# Fitting an antibody to a DUF3597 protein

The surface our binder covers is a patch of helices and loops on a DUF3597 family protein from a Verrucomicrobiae bacterium, where hydrophobic side chains lie among charged ones. The binder is an antibody Fv. Every statement about binding rests on predicted structures, and neither the structures nor the outcomes are measured.

Target: MSSLHEALLEIIMTVAAPAEGGDAAPDVDAALDALVAEKGIPCEWRISIIDLLHLFDLDRTWETRLKMAKELGMTKDEIDSKGSAEINLWLLRQIFDRIVERGGKLEATLPV

Starting design: VH: DVQLQESGPSLVKPSQTLSLTCSVTGDSVSKRFWSWIRKFPGNRLEYMGYVSDTGSTYYNPSLKSRISITRDTSKNQYYLDLNSVTTEDTATYYCANLSLDYWGQGTLVTVSA VL: DIVLTQSPATLSVTPGNSVSLSCRASQSILGDLHWYQQKSHESPRLLIKFASTLESGIPSRFSGSGSGTDFTLSINSVETEDFGMYFCQQAFHLPLTFGGGTKLEIK

The two are predicted to dock like this:
Amino acid sequence: MSSLHEALLEIIMTVAAPAEGGDAAPDVDAALDALVAEKGIPCEWRISIIDLLHLFDLDRTWETRLKMAKELGMTKDEIDSKGSAEINLWLLRQIFDRIVERGGKLEATLPV
Amino acid sequence: DVQLQESGPSLVKPSQTLSLTCSVTGDSVSKRFWSWIRKFPGNRLEYMGYVSDTGSTYYNPSLKSRISITRDTSKNQYYLDLNSVTTEDTATYYCANLSLDYWGQGTLVTVSA
Amino acid sequence: DIVLTQSPATLSVTPGNSVSLSCRASQSILGDLHWYQQKSHESPRLLIKFASTLESGIPSRFSGSGSGTDFTLSINSVETEDFGMYFCQQAFHLPLTFGGGTKLEIK
């Protein structure tokens, strides 16, 4: 059974996959921006793990974000010592790092 | 124990650049996200932005291209530059970590002719 | 930007009585709301994180509640050291934003 962060990554990479058997790297920036435009919702996925989860209609509660942080290796002591903004941005970076590891294209100047 | 201390001028003339330094002890600038916040007369607080542990930055859109936050990991310091100041930039400036649980003591900067 | 509206602006209380301070968000921020105290000539001090989690070293007379758009900071049996400004702060979206504050003063 996929973990929460792996399920999110699978959805992102699926949405960004090239439509035909081209050799181009998945353009995640373009794919997510296109999805935001298609859905017509306010969404700042580049700076918000909450918005990224919402874009795919996934649970974005603190309980879910906390579970993802634990999956990705944040200890209980670290979670207890950090504020939500720090945990949210750390989560977003973990997702973006893994998108890049899987060959997805993201803009180089992201703030995480 | 983490401690932050702001330093810089207390008086800046309009149209100049306000430049502040935050000196960090008890933690490494290269290992955390670090913030600037300001408090205006009348107790209104504004989050200005951060520099991350990898050097990436976020700036409040209200400050647009006037703000720059940089760091020097060898000195364990990070910096605020706010360009083209006006009297409306008069405030107490704080450095803080991103969690906002460690704050400097604050430094009042007055922008006046 | 998410606007946080605090009420009342000023709250006068006799030490020993209990008070509640309100913070209302312009949109749901789920539970991503933190409370700060700032006494005269001091830096802000974190009291409550994630709406209801008491920060280490903060007296148990402080508590927080709420989710979504409506949040409350409660002080049971106010002590003289509690007078000062109280701010709520949301961490749901960037930029981080603060409420306008509630001044807690002696009656």
């Amino acid at each position: 059974m996929s973990s929460l962060h792996e399920a999110l990554l699978e959805i992102i990479m699926t949405v960004a996959a090239p439509a035909e058997g081209g050799d181009a790297a998945p353009d995640v920036d373009a794919a997510l921006d296109a999805l935001v435009a298609e859905k017509g919702i306010p969404c700042e996925w580049r700076i918000s793990i909450i918005d990224l989860l919402h874009l795919f209609d996934l649970d974005r509660t603190w309980e879910t974000r906390l579970k993802m942080a634990k999956e990705l290796g944040m200890t209980k002591d670290e979670i207890d010592s950090k504020g939500s903004a720090e945990i949210n941005l750390w989560l977003l970076r973990q997702i973006f790092d893994r998108i890049v590891e899987r060959g997805g294209k993201l803009e180089a100047t992201l703030p995480v | 124990d983490v401690q932050l201390q702001e330093s810089g001028p207390s008086l800046v003339k309009p149209s100049q650049t306000l430049s502040l330094t935050c000196s960090v002890t008890g933690d490494s600038v290269s290992k955390r996200f670090w913030s600037w916040i300001r408090k205006f007369p009348g107790n209104r607080l504004e989050y200005m932005g951060y520099v991350s542990d990898t050097g990436s930055t976020y700036y409040n859109p209200s400050l647009k291209s006037r703000i720059s936050i940089t760091r020097d990991t060898s000195k364990n310091q990070y910096y605020l530059d706010l360009n083209s100041v006006t009297t409306e930039d008069t405030a107490t400036y704080y450095c803080a970590n991103l969690s906002l649980d460690y704050w400097g003591q604050g430094t009042l900067v007055t922008v006046s002719a | 930007d998410i606007v946080l509206t605090q009420s009342p602006a000023t709250l006068s209380v006799t030490p020993g009585n209990s008070v509640s301070l309100s913070c209302r968000a312009s949109q749901s921020i789920l539970g991503d709301l933190h409370w700060y105290q700032q006494k005269s000539h001091e830096s802000p001090r974190l009291l409550i994180k994630f709406a209801s989690t008491l920060e280490s070293g903060i007296p148990s007379r402080f508590s927080g509640s709420g989710s979504g758009t409506d949040f409350t900071l409660s002080i049971n049996s106010v002590e003289t050291e509690d007078f000062g400004m109280y701010f709520c702060q949301q961490a749901f979206h960037l930029p981080l934003t603060f409420g306008g504050g509630t001044k807690l003063e002696i009656k």

Heavy- and light-chain residues carry the prefixes H: and L:, and target residues carry none. Numbering is sequential along each chain and follows no antibody scheme. Each round is compared with the parent, the best design so far.

## Round 1

H:Y50W is paired with L:K49Y. In CDR-H2, H:Y50 rests on L89 and hydrogen-bonds to the P111 backbone, while the framework residue L:K49 only grazes D80.

Computed binding goes down sharply. Tryptophan keeps L89 but loses the hydrogen bond, L:Y49 finds no lasting partner, and L:L94 leaves L89. The missing hydroxyl at H:50 may matter, though either substitution could be responsible.

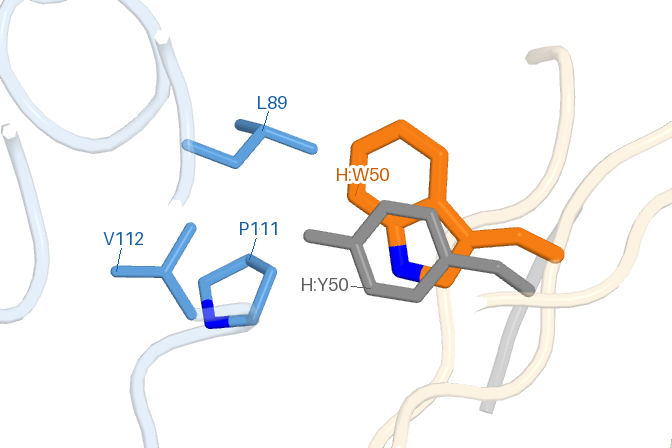
H:Y50W near L89, P111 and V112, with the old side chain gray, the new one orange and target residues blue. Throughout, dashed lines are the polar contacts of just the one model drawn; a bond that most other predictions lack is treated as absent in the text.

## Round 2

H:Y50R alters the same tyrosine, and H:D53N replaces the CDR-H2 aspartate that forms a salt bridge with R93.

The predicted loss is large, and the variant cannot be placed reliably on the target. Removing an acid and adding a base near the positive R93 is plausibly unfavorable, but the two effects cannot be separated.

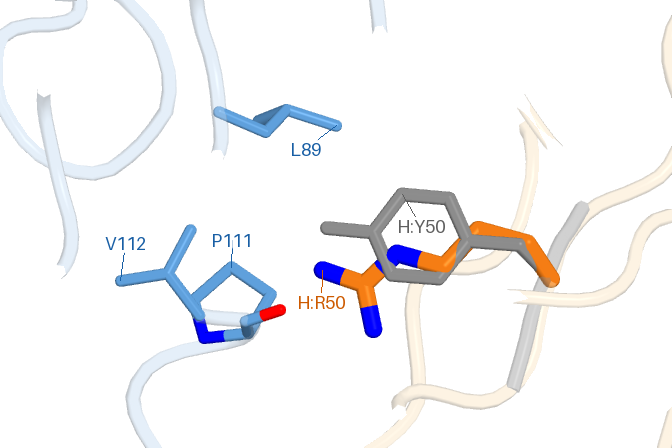
H:Y50R laid onto the parent's pose, with L89, P111 and V112.

## Round 3

H:S52Y and H:L98Y introduce two tyrosines. H:S52 in CDR-H2 just brushes R93, and H:L98 in CDR-H3 lies against A85 and E86.

This design ranks far lower, with no trustworthy binding geometry. One or both rings may be too bulky for the space available.

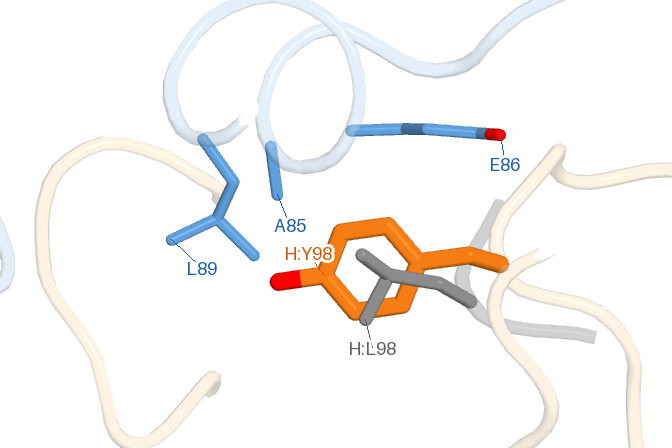
H:L98Y beside A85, E86 and L89.

## Round 4

L:L96I changes a CDR-L3 leucine that makes only glancing contact with A85.

Computed binding is essentially unchanged, and the parent stays. Isoleucine has no consistent target contact, which suggests that the leucine contributes little in this parent.

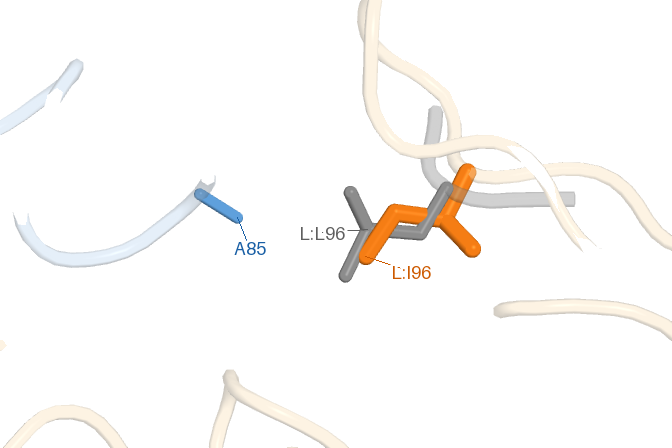
L:L96I next to A85.

## Round 5

H:R32K exchanges one base for another in CDR-H1, where the arginine skims E86.

The variant ranks level with the parent and is not kept. Lysine lightly touches K82 and E86, so a marginal contact apparently remains marginal.

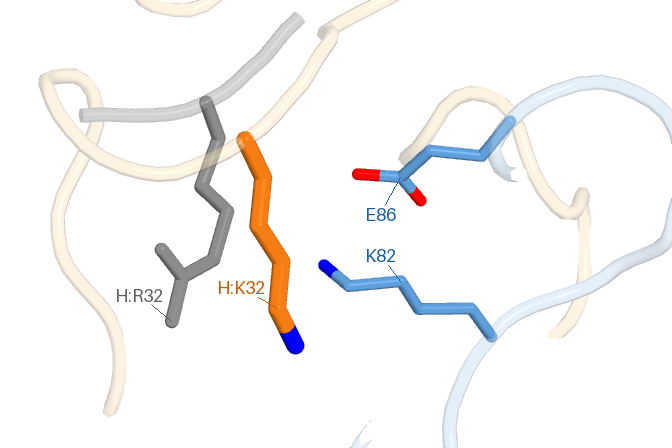
H:R32K with K82 and E86.

## Round 6

H:S56V comes with L:L94W. H:S56 in CDR-H2 touches P111 and hydrogen-bonds to its backbone, while L:L94 in CDR-L3 sits against I47 and L89.

No real change is predicted, so neither is carried forward. Valine retains P111 without the hydrogen bond, tryptophan keeps both hydrophobic partners, and H:Y58 now meets I47. Added packing may offset the lost bond.

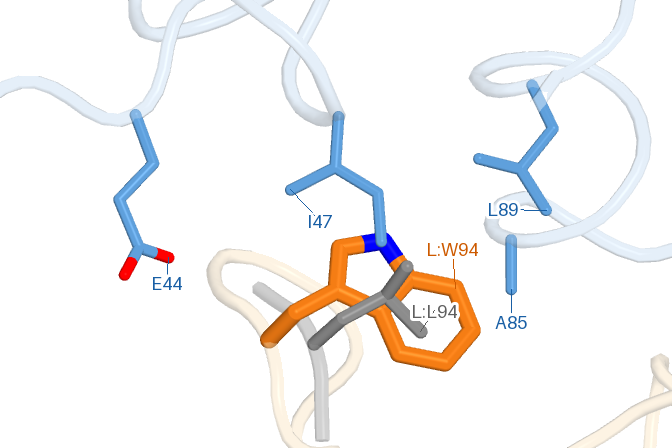
L:L94W among E44, I47, A85 and L89.

## Round 7

L:L30V shortens a CDR-L1 leucine lying against R60. L:A91Y enlarges a CDR-L3 alanine at the edge of contact with S84, A85 and N88.

The pair is predicted to impair binding. Valine no longer reaches the target, and tyrosine settles against A85 alone. Lost reach, crowding or both could explain the result.

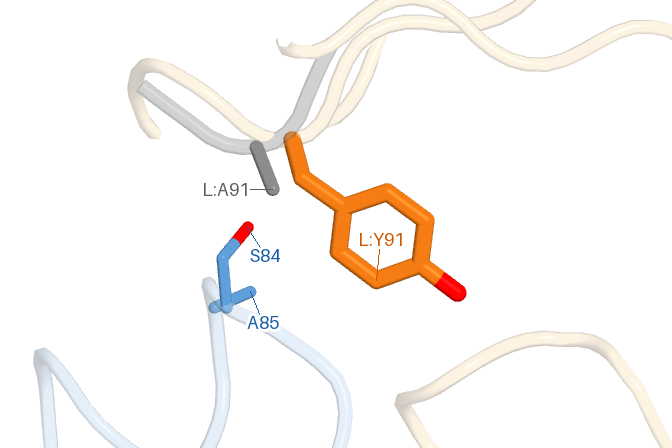
L:A91Y beside S84 and A85.

## Round 8

L:D32A removes the CDR-L1 carboxylate that pairs with R65.

This is expected to hurt badly, and the model no longer settles on a dependable pose. Because the substitution stands alone, the loss belongs to this position. The salt bridge probably anchors the light chain.

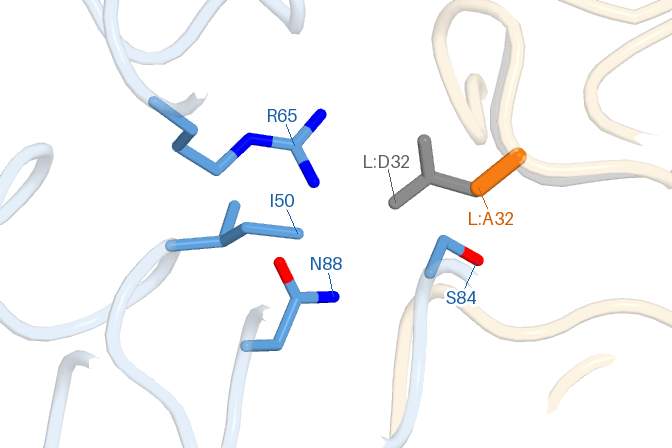
L:D32A superimposed on the parent's pose, with I50, R65, S84 and N88.

## Round 9

L:F50D puts an acid in CDR-L2, in place of a ring that contacts W62 and S84.

Computed binding holds about steady, and the parent is retained. Aspartate makes only faint contact with S84, so the phenylalanine's packing seems to be worth little.

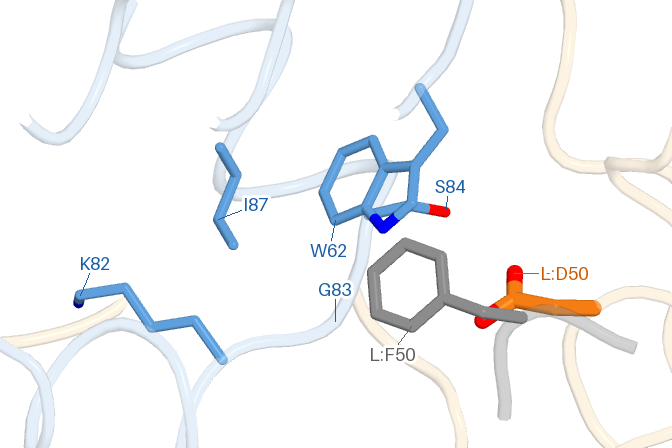
L:F50D near W62, K82, G83, S84 and I87.

## Round 10

H:F33Y adds a hydroxyl to the CDR-H1 ring resting on L89 and R93. L:F50R replaces the ring that meets W62 and S84.

The result is a predicted gain, and both substitutions enter the new parent. Tyrosine keeps its packing and adds a hydrogen bond to R93. Arginine lies against W62 and hydrogen-bonds to the K82 backbone. Each may add polar contact while preserving useful packing, but this round cannot divide the credit.

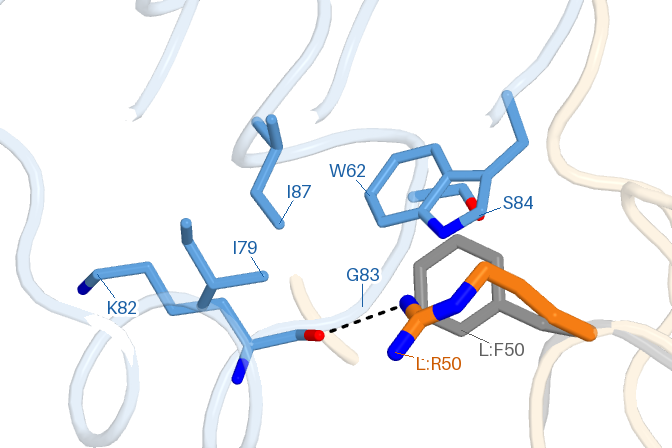
L:F50R with W62, I79, K82, G83, S84 and I87.

## Round 11

H:Y33L is combined with L:A91H. H:Y33 contacts L89 and R93, hydrogen-bonding to the latter. In this parent, L:A91 nestles against S84 and A85, and its backbone hydrogen-bonds to N88.

The design ranks much lower. Leucine merely grazes E86 and L89, and histidine keeps only A85. Elsewhere, H:S99 gains packing on G83, but L:L94 leaves L89 and L:K49 loses a hydrogen bond to the D80 backbone. Losing the ring at H:33 and crowding L:91 are both plausible causes.

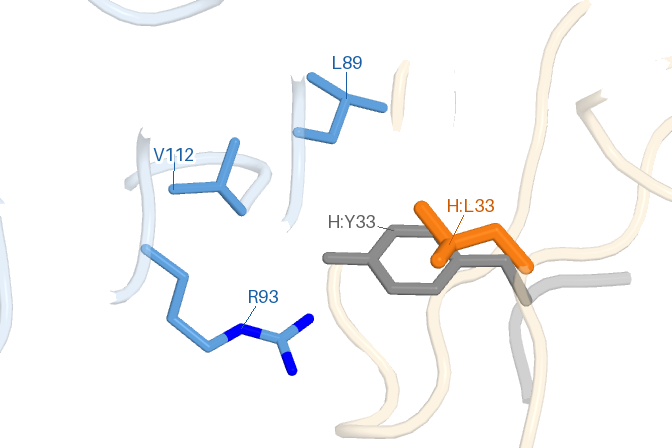
H:Y33L near L89, R93 and V112.

## Round 12

L:R50G strips away the side chain that touches W62 and bonds to the K82 backbone.

Computed binding goes down. Glycine makes no stable contact, while L:L30 loses R60 and L:L96 loses its packing on A85. The arginine may help seat the neighboring loops as well as making its own contacts.

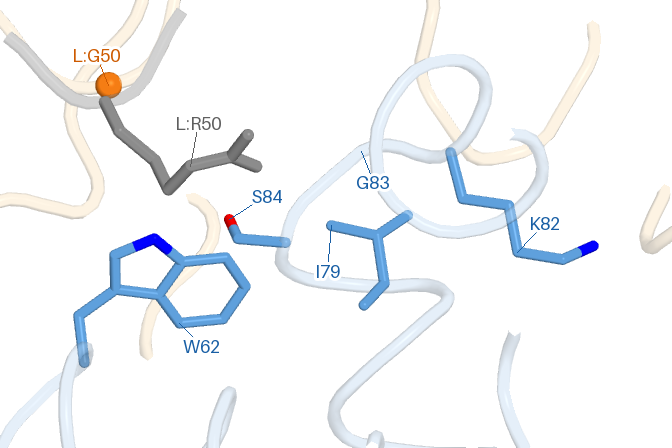
L:R50G with W62, I79, K82, G83 and S84.

## Round 13

L:R50F restores the original ring in place of the arginine contacting W62 and K82, leaving H:Y33 as it is.

The reversion ranks lower, so L:R50 stays. Phenylalanine covers W62, G83 and S84, and L:H34 gains a hydrogen bond to S84, yet the bond to K82 is gone. This isolates a predicted benefit of arginine. Its long, positive side chain probably offers a backbone carbonyl something that glycine, aspartate and phenylalanine cannot.

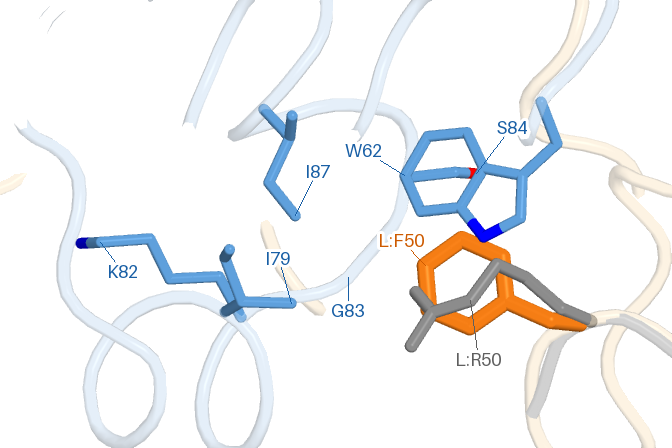
L:R50F among W62, I79, K82, G83, S84 and I87.

## Round 14

L:F92W enlarges the CDR-L3 ring that leans on I50.

Predicted binding scarcely moves, and the parent stands. Tryptophan keeps I50 and reaches R60, while L:L30 shifts from R60 to T61. Contacts appear to be traded with no net benefit.

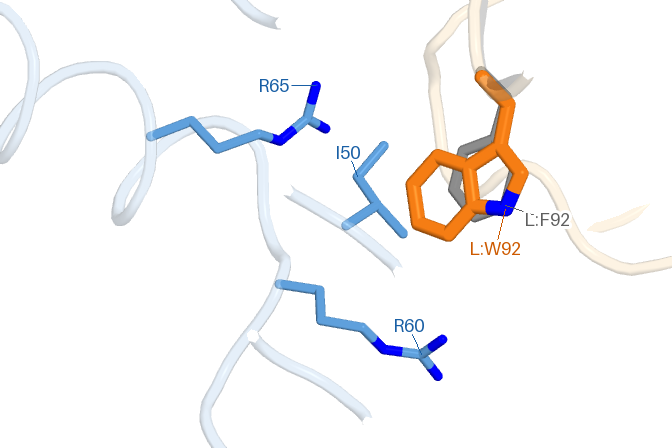
L:F92W beside I50, R60 and R65.

## Round 15

H:L98F enlarges the leucine against A85 and E86, and L:F92G removes the ring on I50.

A steep predicted loss follows, with no reliable placement of the binder. As in round 3, an aromatic at H:98 accompanies a large drop, which hints at limited room. Uncovering I50 could be just as costly.

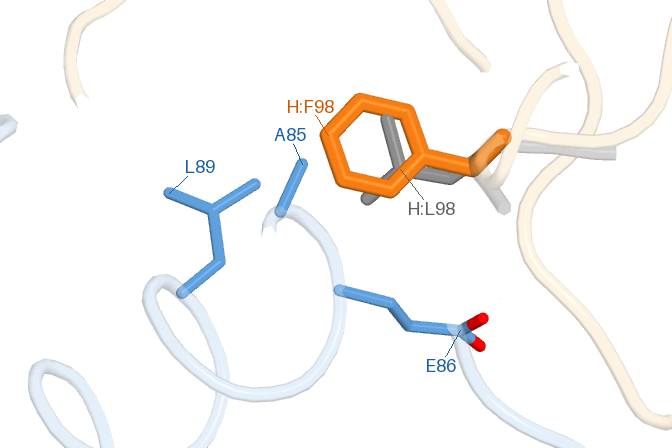
H:L98F with A85, E86 and L89.

## Round 16

H:Y33W replaces the tyrosine that lies on L89 and R93 and hydrogen-bonds to R93.

The substitution is expected to help, and it is kept. Tryptophan retains both partners and extends to V112. Its position no longer hydrogen-bonds to R93, but H:T54 now does. H:R32 also loses a close like-charge approach to K82, while H:L98 loses A85. The broader ring probably covers this patch better, making the tyrosine hydroxyl dispensable.

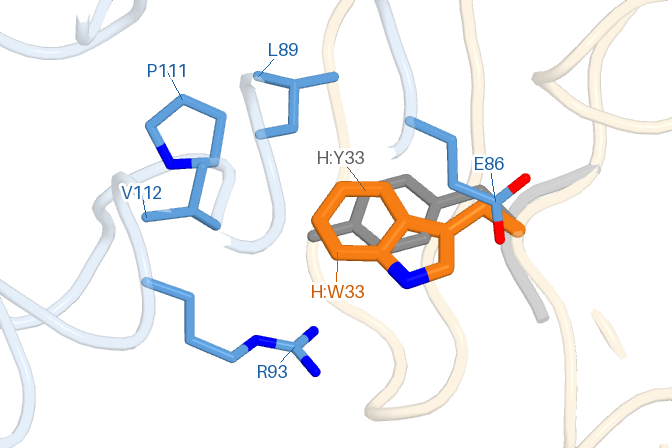
H:Y33W among E86, L89, R93, P111 and V112.

## What the target wants

The best design comes from round 16. It differs from the start by H:F33W and L:F50R, ranks higher, and has a confidently predicted interface.

Final design: VH: DVQLQESGPSLVKPSQTLSLTCSVTGDSVSKRWWSWIRKFPGNRLEYMGYVSDTGSTYYNPSLKSRISITRDTSKNQYYLDLNSVTTEDTATYYCANLSLDYWGQGTLVTVSA VL: DIVLTQSPATLSVTPGNSVSLSCRASQSILGDLHWYQQKSHESPRLLIKRASTLESGIPSRFSGSGSGTDFTLSINSVETEDFGMYFCQQAFHLPLTFGGGTKLEIK

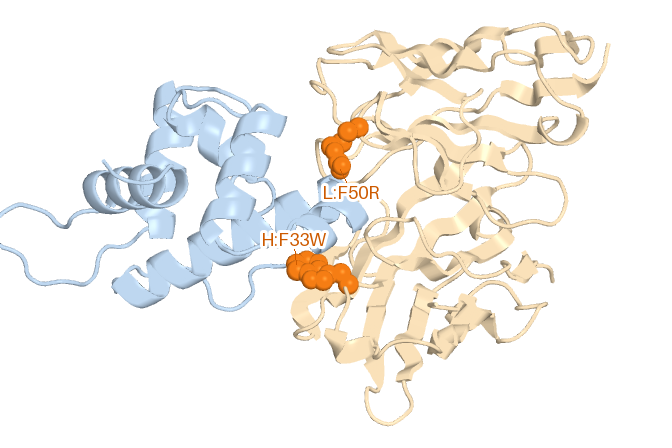
The final complex, with the target pale blue, the binder pale orange and the side chains that differ from the start as orange spheres.

The predictions favor a broad aromatic at H:33 over L89, R93 and V112, arginine at L:50 reaching W62 and the K82 backbone, and an acid at L:32 facing R65. Single substitutions support each of these preferences.

Evidence from paired substitutions is less certain. It favors keeping H:Y50 on L89 and the P111 backbone, the acid H:D53 opposite R93, and hydrophobic cover from L:F92 on I50 and L:L30 on R60. H:S99 and L:H93 add hydrogen bonds to E86 and D51, but neither is varied. Conservative changes at H:32 and L:96, or tryptophan at L:92, bring no predicted gain.

Above all, the predictions argue against removing the carboxylate at L:32. More tentatively, they argue against dropping the ring at H:33 and against placing rings at H:98 or L:91, where compact side chains seem to suit the helix around A85.